# Mutations in a minibinder against Sphingomonas ParE

A phenylalanine on a helix of the target, the plasmid stabilization system protein ParE from Sphingomonas, lay against side chains from three strands of a 63-residue minibinder.

Target sequence: MPRLIWSPAALDDLDAIDAYFLEHDVPASNVFRALDRVAHRLLDYPRLGRALSEPFRVMGVRGTDYILIYRLRDEGVEIVRIRHGREDWLGQVEAEL

Starting binder: MRRFTPEEIERLKRRALEEAGIRPEDVERVSANPLKADDGSPVLLVRIVTKDGQLKLAFYEPD

Predicted structure:
């Protein structure tokens, strides 16, 4: 069965996100739900994100300002980092159509 | 807004492990973080990290 693995750096990124929302007293449950949903979608559809540079791919987390940087693994998908993106450039390309 | 009690948090951590079907010997870490939903209501996020690097998130509301 394929597995969704989170690197130590990605787990640290989650801790930083949690600390940010706590510090600023900002509603956060929808962000964590969206991260979880998109990460599991990548397990089902590993090539859904865009190629970045080998072996890494990126996927925006719709409804948030975050992106997942991930790679394919023999046993599934590894989430490598969670970064705060400025905008969804994929959505900009789609809007031109 | 009602906060989660320590007893409630420990019960929800155990519930999260049971619902995920994760054996205690496979667990690296379990944490619980109170969050706010968009309407301001409390949500408990339980995070389970396994020794092989998997992460399970569980979300609970009080009562």
């Amino acid at each position: 069965m394929p597995r969704l693995i989170w690197s130590p750096a990605a787990l640290d990124d989650l801790d930083a996100i949690d600390a940010y929302f706590l510090e600023h007293d900002v509603p956060a449950s929808n962000v964590f739900r969206a991260l979880d949903r998109v990460a599991h979608r990548l397990l089902d559809y590993p090539r859904l994100g865009r190629a970045l540079s080998e072996p890494f791919r990126v996927m925006g987390v719709r409804g948030t300002d975050y992106i997942l940087i991930y790679r394919l693994r023999d046993e599934g998908v590894e989430i490598v980092r969670i970064r705060h993106g400025r905008e969804d450039w994929l959505g900009q390309v789609e809007a031109e159509l | 807004m009602r906060r989660f009690t320590p007893e409630e948090i420990e019960r929800l951590k155990r519930r999260a492990l049971e619902e995920a079907g994760i054996r205690p010997e496979d667990v690296e870490r379990v944490s619980a973080n109170p969050l706010k939903a968009d309407d301001g209501s409390p949500v408990l996020l339980v995070r389970i990290v396994t020794k092989d690097g998997q992460l399970k998130l569980a979300f609970y509301e009080p009562d």

That residue, target Phe32, met binder Leu35, Leu45 and Phe59. Around these nonpolar contacts, the binder formed backbone hydrogen bonds with target Trp6, Ala28 and Ser29, and salt bridges with target Arg3, Asp15 and Asp25.

All structures were modeled, and the effects on binding were estimated from them without experimental testing. Each trial was made from the best design so far, called the template, and compared with it. Mutations were always in the binder.

## Trial 1: Leu35 to Tyr, Leu57 to Arg

Mutating Leu35 to Tyr and Leu57 to Arg was predicted to weaken binding greatly. The binder shifted, and position 35, on its first strand, left target Ala28, Ser29 and Phe32 for Leu22. On the third strand, Arg57 gave up leucine's contact with target Asp36, instead touching target Phe32 and hydrogen bonding to the Ala28 backbone. Binder Arg29 gained salt bridges while Lys36 lost one. The larger, more polar pair probably did not fit the original arrangement.

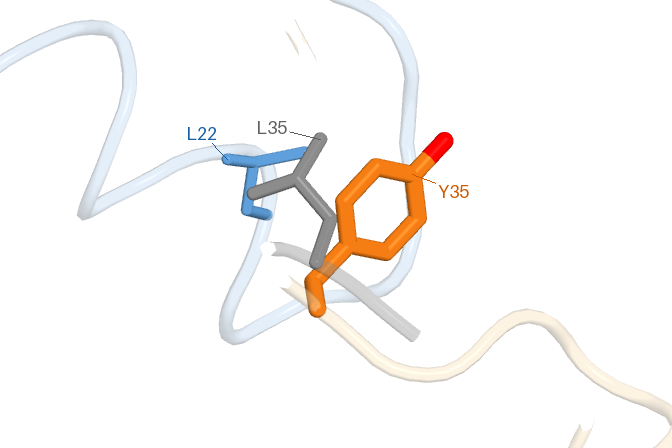
Leu35 to Tyr near target Leu22, with the old binder laid onto the new pose, the old side chain in gray, the new one in orange and the target in blue. These views use one predicted model apiece and draw its polar contacts as dashes; only those that persist from model to model count as bonds in the text.

## Trial 2: Asn33 to Phe, Phe59 to Trp

Predicted affinity decreased sharply with Asn33 to Phe and Phe59 to Trp. On the first strand, Phe33 still touched target Asp18 but could not supply asparagine's hydrogen bond. On the third, Trp59 stayed against target Phe32 and Arg33 and also reached Ser29. A nonpolar ring beside a carboxylate, the bulk of tryptophan, or both may have outweighed the added contacts.

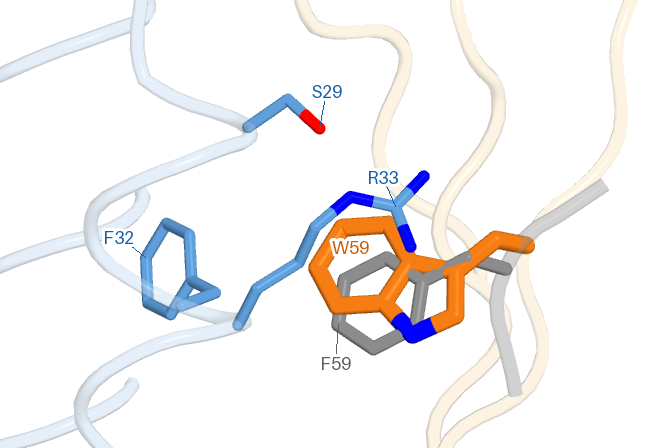
Phe59 to Trp, with target Ser29, Phe32 and Arg33.

## Trial 3: Leu35 to Ile, Gly53 to Ser

The design with Leu35 to Ile and Gly53 to Ser was superior by the score and became the template. Ile35 kept target Ala28 and Ser29 as neighbors but no longer reached Phe32. Ser53, on the third strand, retained the backbone hydrogen bond to target Trp6. The contacts did not explain the gain, although both new residues generally suit strands better than those they replaced.

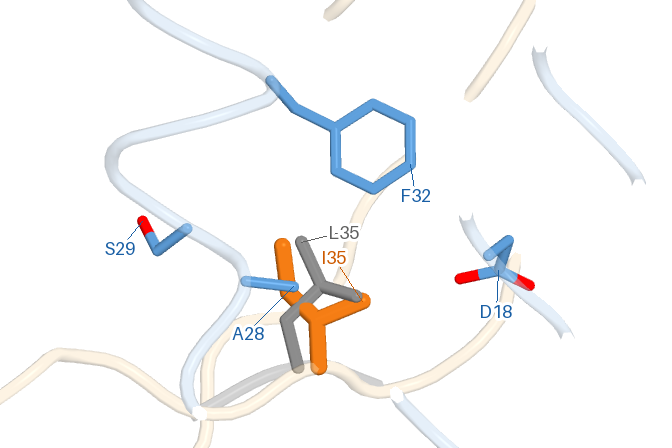
Leu35 to Ile, with target Asp18, Ala28, Ser29 and Phe32.

## Trial 4: Leu45 to Pro, Phe59 to Val

With Leu45 to Pro and Phe59 to Val, predicted binding was much weaker. Both original side chains had rested on target Phe32, and the variant could not be placed reliably. Proline lacks a backbone amide hydrogen and may have disrupted the second strand, while valine offered far less surface than phenylalanine.

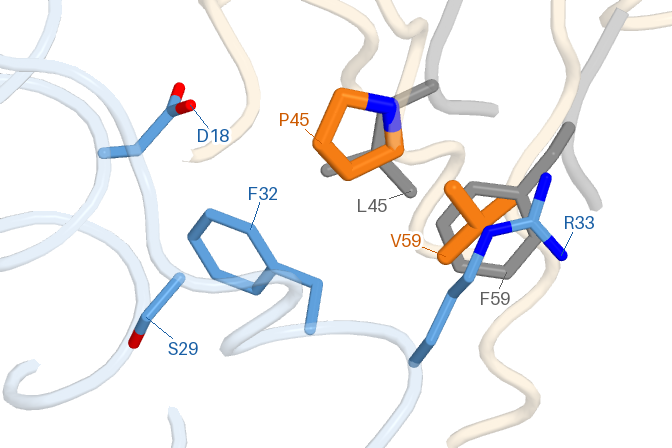
Phe59 to Val and Leu45 to Pro, with target Asp18, Ser29, Phe32 and Arg33.

## Trial 5: Val49 to Ile, Ser53 to Val

Changing Val49 to Ile and Ser53 to Val decreased predicted affinity. Ile49, on the second strand, met target Leu11 as valine had. Val53 kept the backbone bond to target Trp6 and added a contact with target Ile5. The extra nonpolar surface brought no net benefit, and the contacts gave no clear reason for the decline.

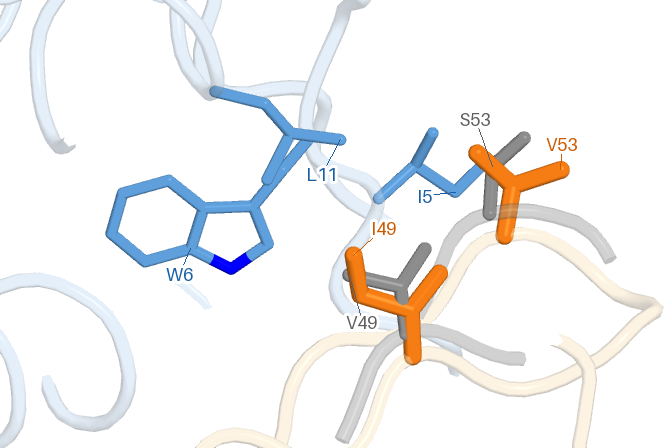
Ser53 to Val and Val49 to Ile, with target Ile5, Trp6 and Leu11.

## Trial 6: Leu57 to Ile, Phe59 to Arg

Leu57 to Ile with Phe59 to Arg was far inferior by the score. Neither new side chain held a lasting contact, whereas the old pair had covered target Phe32, Arg33 and Asp36. Binder Lys36 also lost its backbone bond to target Ser29, and new salt bridges from binder Arg29 did not compensate. An arginine near target Arg33 may have added charge repulsion to the loss of aromatic packing.

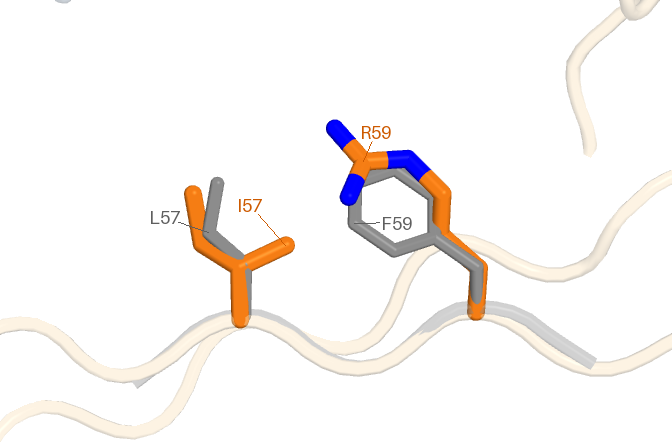
Phe59 to Arg and Leu57 to Ile, with the old binder laid onto the new pose and no target residue near enough to draw.

## Trial 7: Ser53 to Tyr, Gln54 to Trp

A large decrease in predicted affinity followed Ser53 to Tyr and Gln54 to Trp. The backbone bond from position 53 to target Trp6 survived, while its third-strand neighbor at 54 moved from target Arg3 to Leu4. So small a change in contacts left the loss largely unexplained, though two adjacent large rings may have been hard to accommodate beside the target's strand.

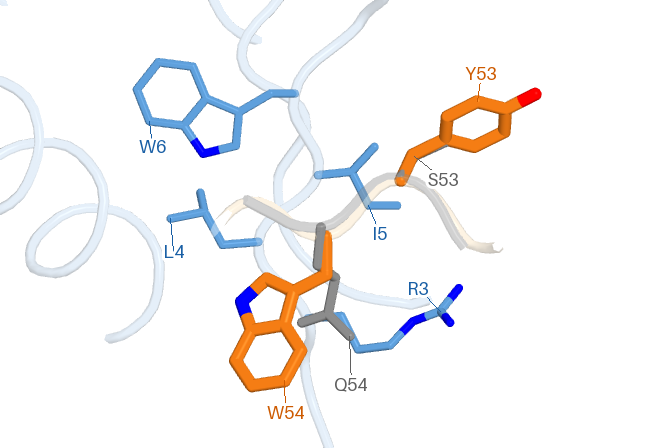
Ser53 to Tyr and Gln54 to Trp, with target Arg3, Leu4, Ile5 and Trp6.

## Trial 8: Leu55 to Trp, Leu57 to His

Together, Leu55 to Trp and Leu57 to His were predicted to weaken binding substantially. Trp55, on the third strand, kept target Trp6 and Leu11 and added Leu14. His57 gained target Phe32 and a hydrogen bond to target Asp36. However, binder Asn33 lost its hydrogen bond to target Asp18, and binder Arg47 its salt bridge to target Asp15. The new rings may have displaced these polar pairings.

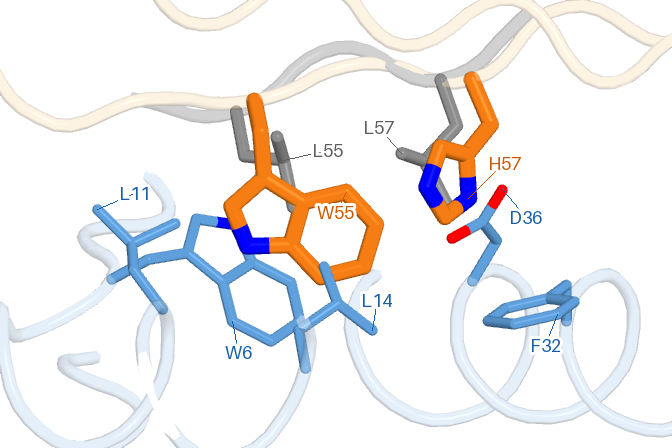
Leu55 to Trp and Leu57 to His, with target Trp6, Leu11, Leu14, Phe32 and Asp36.

## Trial 9: Leu55 to Phe, Phe59 to Trp

Predicted binding was far weaker after Leu55 to Phe and Phe59 to Trp. Leu55 had lain against target Trp6 and Leu11, and Phe59 against target Phe32 and Arg33. No dependable model of the new complex emerged, so crowding by the two enlarged side chains remained only a possibility.

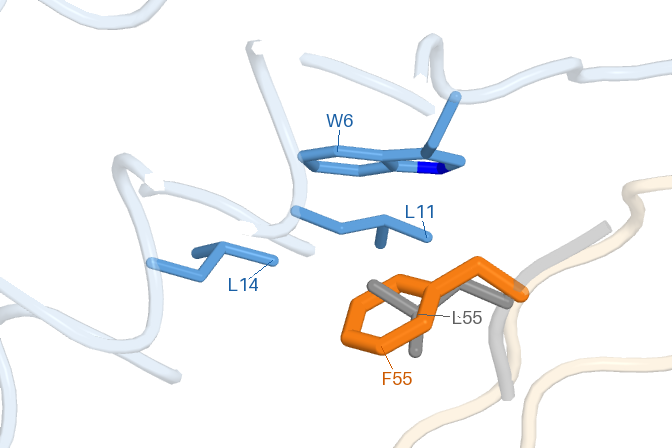
Leu55 to Phe, with target Trp6, Leu11 and Leu14.

## Trial 10: Asn33 to Asp, Phe59 to His

Asn33 to Asp and Phe59 to His gave a design markedly inferior by the score. Asp33 put a negative charge beside target Asp18, where asparagine had made a hydrogen bond. His59 kept target Arg33 but lost Phe32, which binder Leu57 now touched. Repulsion and poorer nonpolar packing were both plausible causes.

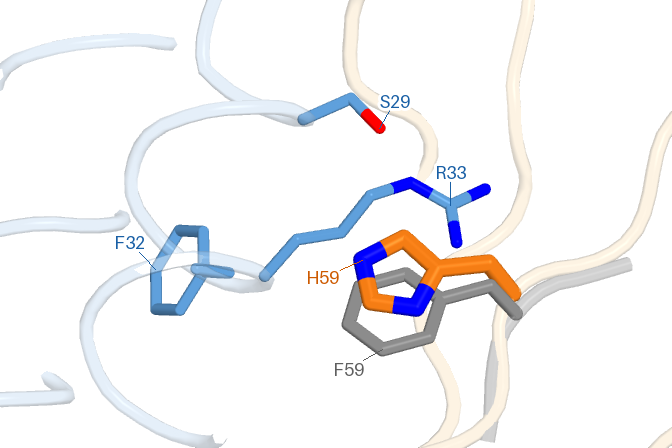
Phe59 to His, with target Ser29, Phe32 and Arg33.

## Trial 11: Arg47 to His, Gln54 to Tyr

Mutating Arg47 to His and Gln54 to Tyr greatly decreased predicted affinity. In the template, Arg47 had reached from the second strand to form salt bridges with target Asp15 and Asp18, and Gln54 had touched target Arg3. The variant's placement was uncertain, but histidine, shorter and mostly neutral, was unlikely to replace those bridges. The tyrosine may also have contributed.

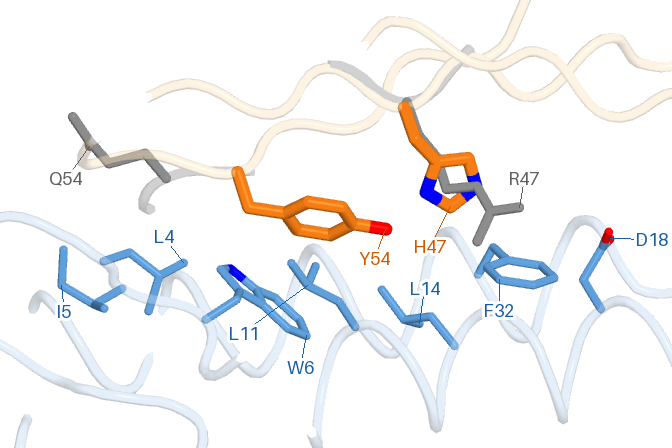
Gln54 to Tyr and Arg47 to His, laid onto the earlier design's pose, with target residues including Leu4, Trp6, Leu14 and Asp18.

## Trial 12: Ile35 to Trp, Phe59 to Gln

The pair Ile35 to Trp and Phe59 to Gln was predicted to weaken binding severely. No trustworthy pose was found. Tryptophan may have been too large for isoleucine's place against target Ala28 and Ser29, and glutamine removed the ring that had covered target Phe32 and Arg33.

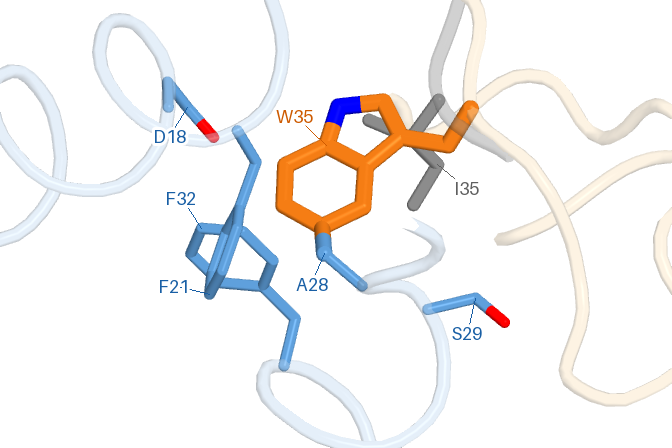
Ile35 to Trp, with target Asp18, Phe21, Ala28, Ser29 and Phe32.

## Trial 13: Ser53 to Gly, Gln54 to Glu

Ser53 to Gly and Gln54 to Glu left predicted affinity about the same, and the template was kept. Gly53 made the same backbone bond to target Trp6, and Glu54 touched target Arg3 as glutamine had, without forming a salt bridge. This hinted that serine was dispensable, although the two mutations could have offset each other.

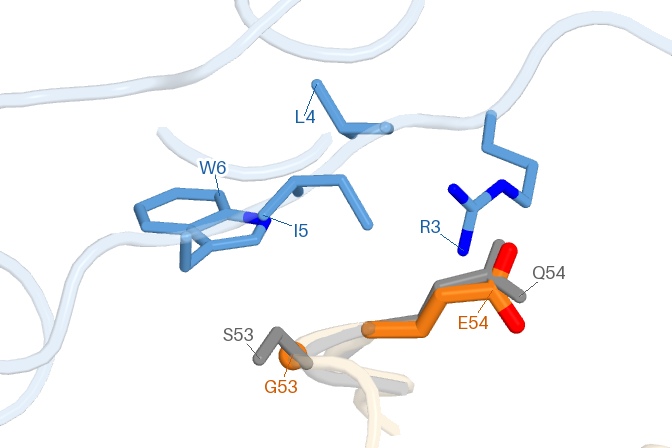
Gln54 to Glu and Ser53 to Gly, with target Arg3, Leu4, Ile5 and Trp6.

## Trial 14: Ile48 to Val, Leu57 to Met

Changing Ile48 to Val and Leu57 to Met was predicted to strengthen binding, and both mutations entered the template. Leu57 had touched only target Asp36, whereas Met57 also reached target Leu14 and Phe32. Binder Asn33 traded its hydrogen bond to target Asp18 for simple contact. Flexible, unbranched methionine plausibly fitted the nonpolar patch better. Position 48, on the second strand, had no persistent target contact before or after, but an indirect contribution could not be excluded.

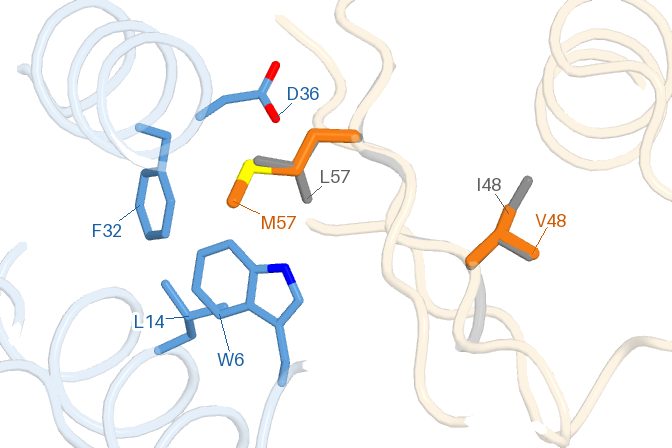
Leu57 to Met and Ile48 to Val, with target Trp6, Leu14, Phe32 and Asp36.

## Trial 15: Lys36 to Met, Ser41 to Gly

The variant with Lys36 to Met and Ser41 to Gly was comparable by the score and was not adopted. Met36, on the first strand, replaced the salt bridge to target Asp25 with packing, while keeping the contact with target Pro27 and the backbone bonds to Ala28 and Ser29. Those bonds may have mattered more than the charge. Neither residue at 41, on the second strand, engaged the target consistently.

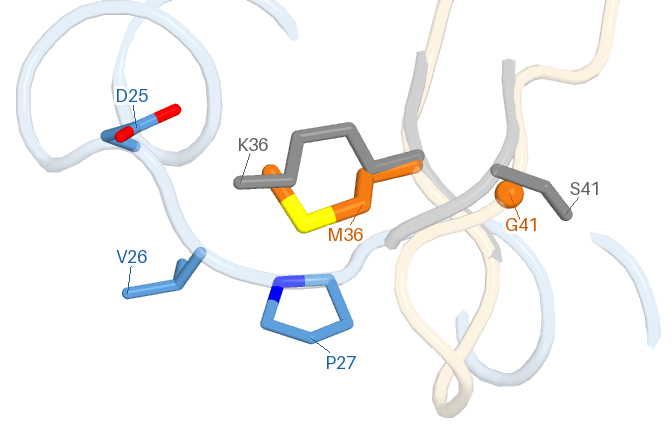
Lys36 to Met and Ser41 to Gly, with target Asp25, Val26 and Pro27.

## Trial 16: Val30 to Ile, Lys36 to Met

With Val30 to Ile and Lys36 to Met, predicted binding was essentially unchanged, so the template stayed. Position 30, on the first strand, made no regular target contact in either form. Met36 lay against target Val26 and Pro27 and preserved both backbone bonds, again suggesting that the salt bridge to target Asp25 was replaceable.

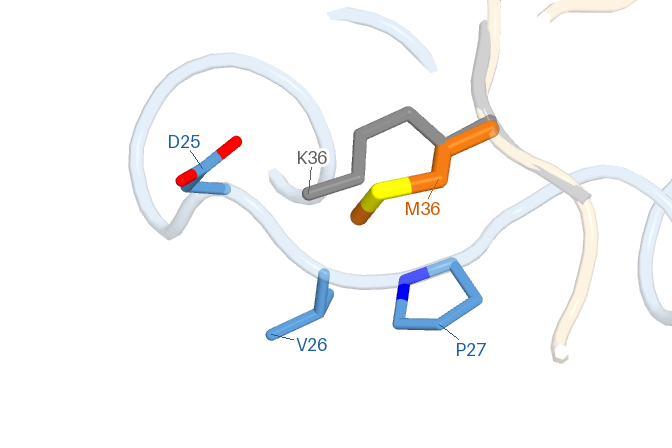
Lys36 to Met, with target Asp25, Val26 and Pro27.

## Trial 17: Leu55 to Tyr, Phe59 to Tyr

Predicted affinity decreased steeply with Leu55 to Tyr and Phe59 to Tyr. Leu55 had met target Trp6, and Phe59 target Phe32 and Arg33, but the new complex was too uncertain to assign contacts. Extra bulk at 55 or a poorly accommodated hydroxyl at 59 could have been responsible.

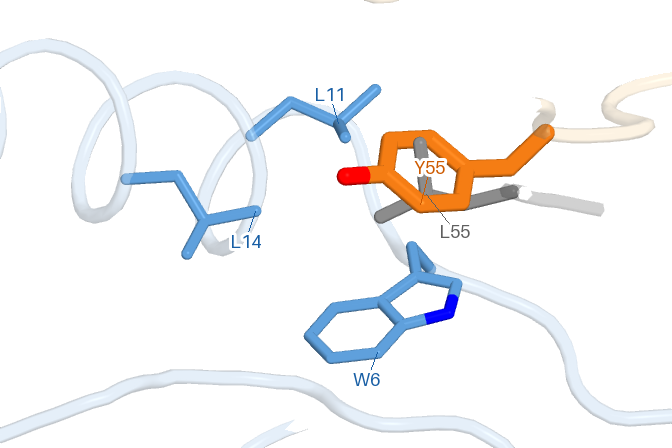
Leu55 to Tyr, with target Trp6, Leu11 and Leu14.

## The resulting design

The best design came from trial 14 and carried Leu35 to Ile, Ile48 to Val, Gly53 to Ser and Leu57 to Met. It was superior to the start by the score, and its interface was modeled with confidence.

Final binder: MRRFTPEEIERLKRRALEEAGIRPEDVERVSANPIKADDGSPVLLVRVVTKDSQLKMAFYEPD

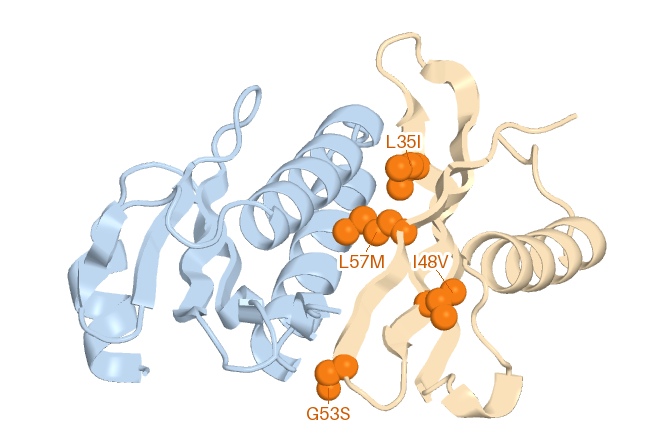
The whole final complex, with the target in pale blue, the binder in pale orange and side chains that differ from the start as orange spheres.

## What this target wants from a binder

Because mutations came in pairs, preferences at single positions remained inferences. The predictions favored nonpolar cover for target Phe32, supplied by binder Leu45, a flexible Met57 and Phe59. Every variant that replaced Phe59 fared much worse. Medium-sized aliphatic side chains completed the surface: Ile35 against target Ala28 and Ser29, Val49 against target Leu11, and Leu55 against target Trp6.

Around this surface, the favored designs kept backbone hydrogen bonds from binder positions 36 and 53, with Lys or Met at 36 and a small Gly or Ser at 53. They also placed a positive Arg47 by target Asp15, a neutral, polar Asn33 by target Asp18, and Asp52 with Gln or Glu at 54 by target Arg3.

The predictions argued against aromatic residues at binder positions 35, 53, 54 and 55, proline at 45, histidine at 47, a charged or polar residue at 57, and an acid or nonpolar ring at 33. Added contacts alone were a poor guide to predicted affinity.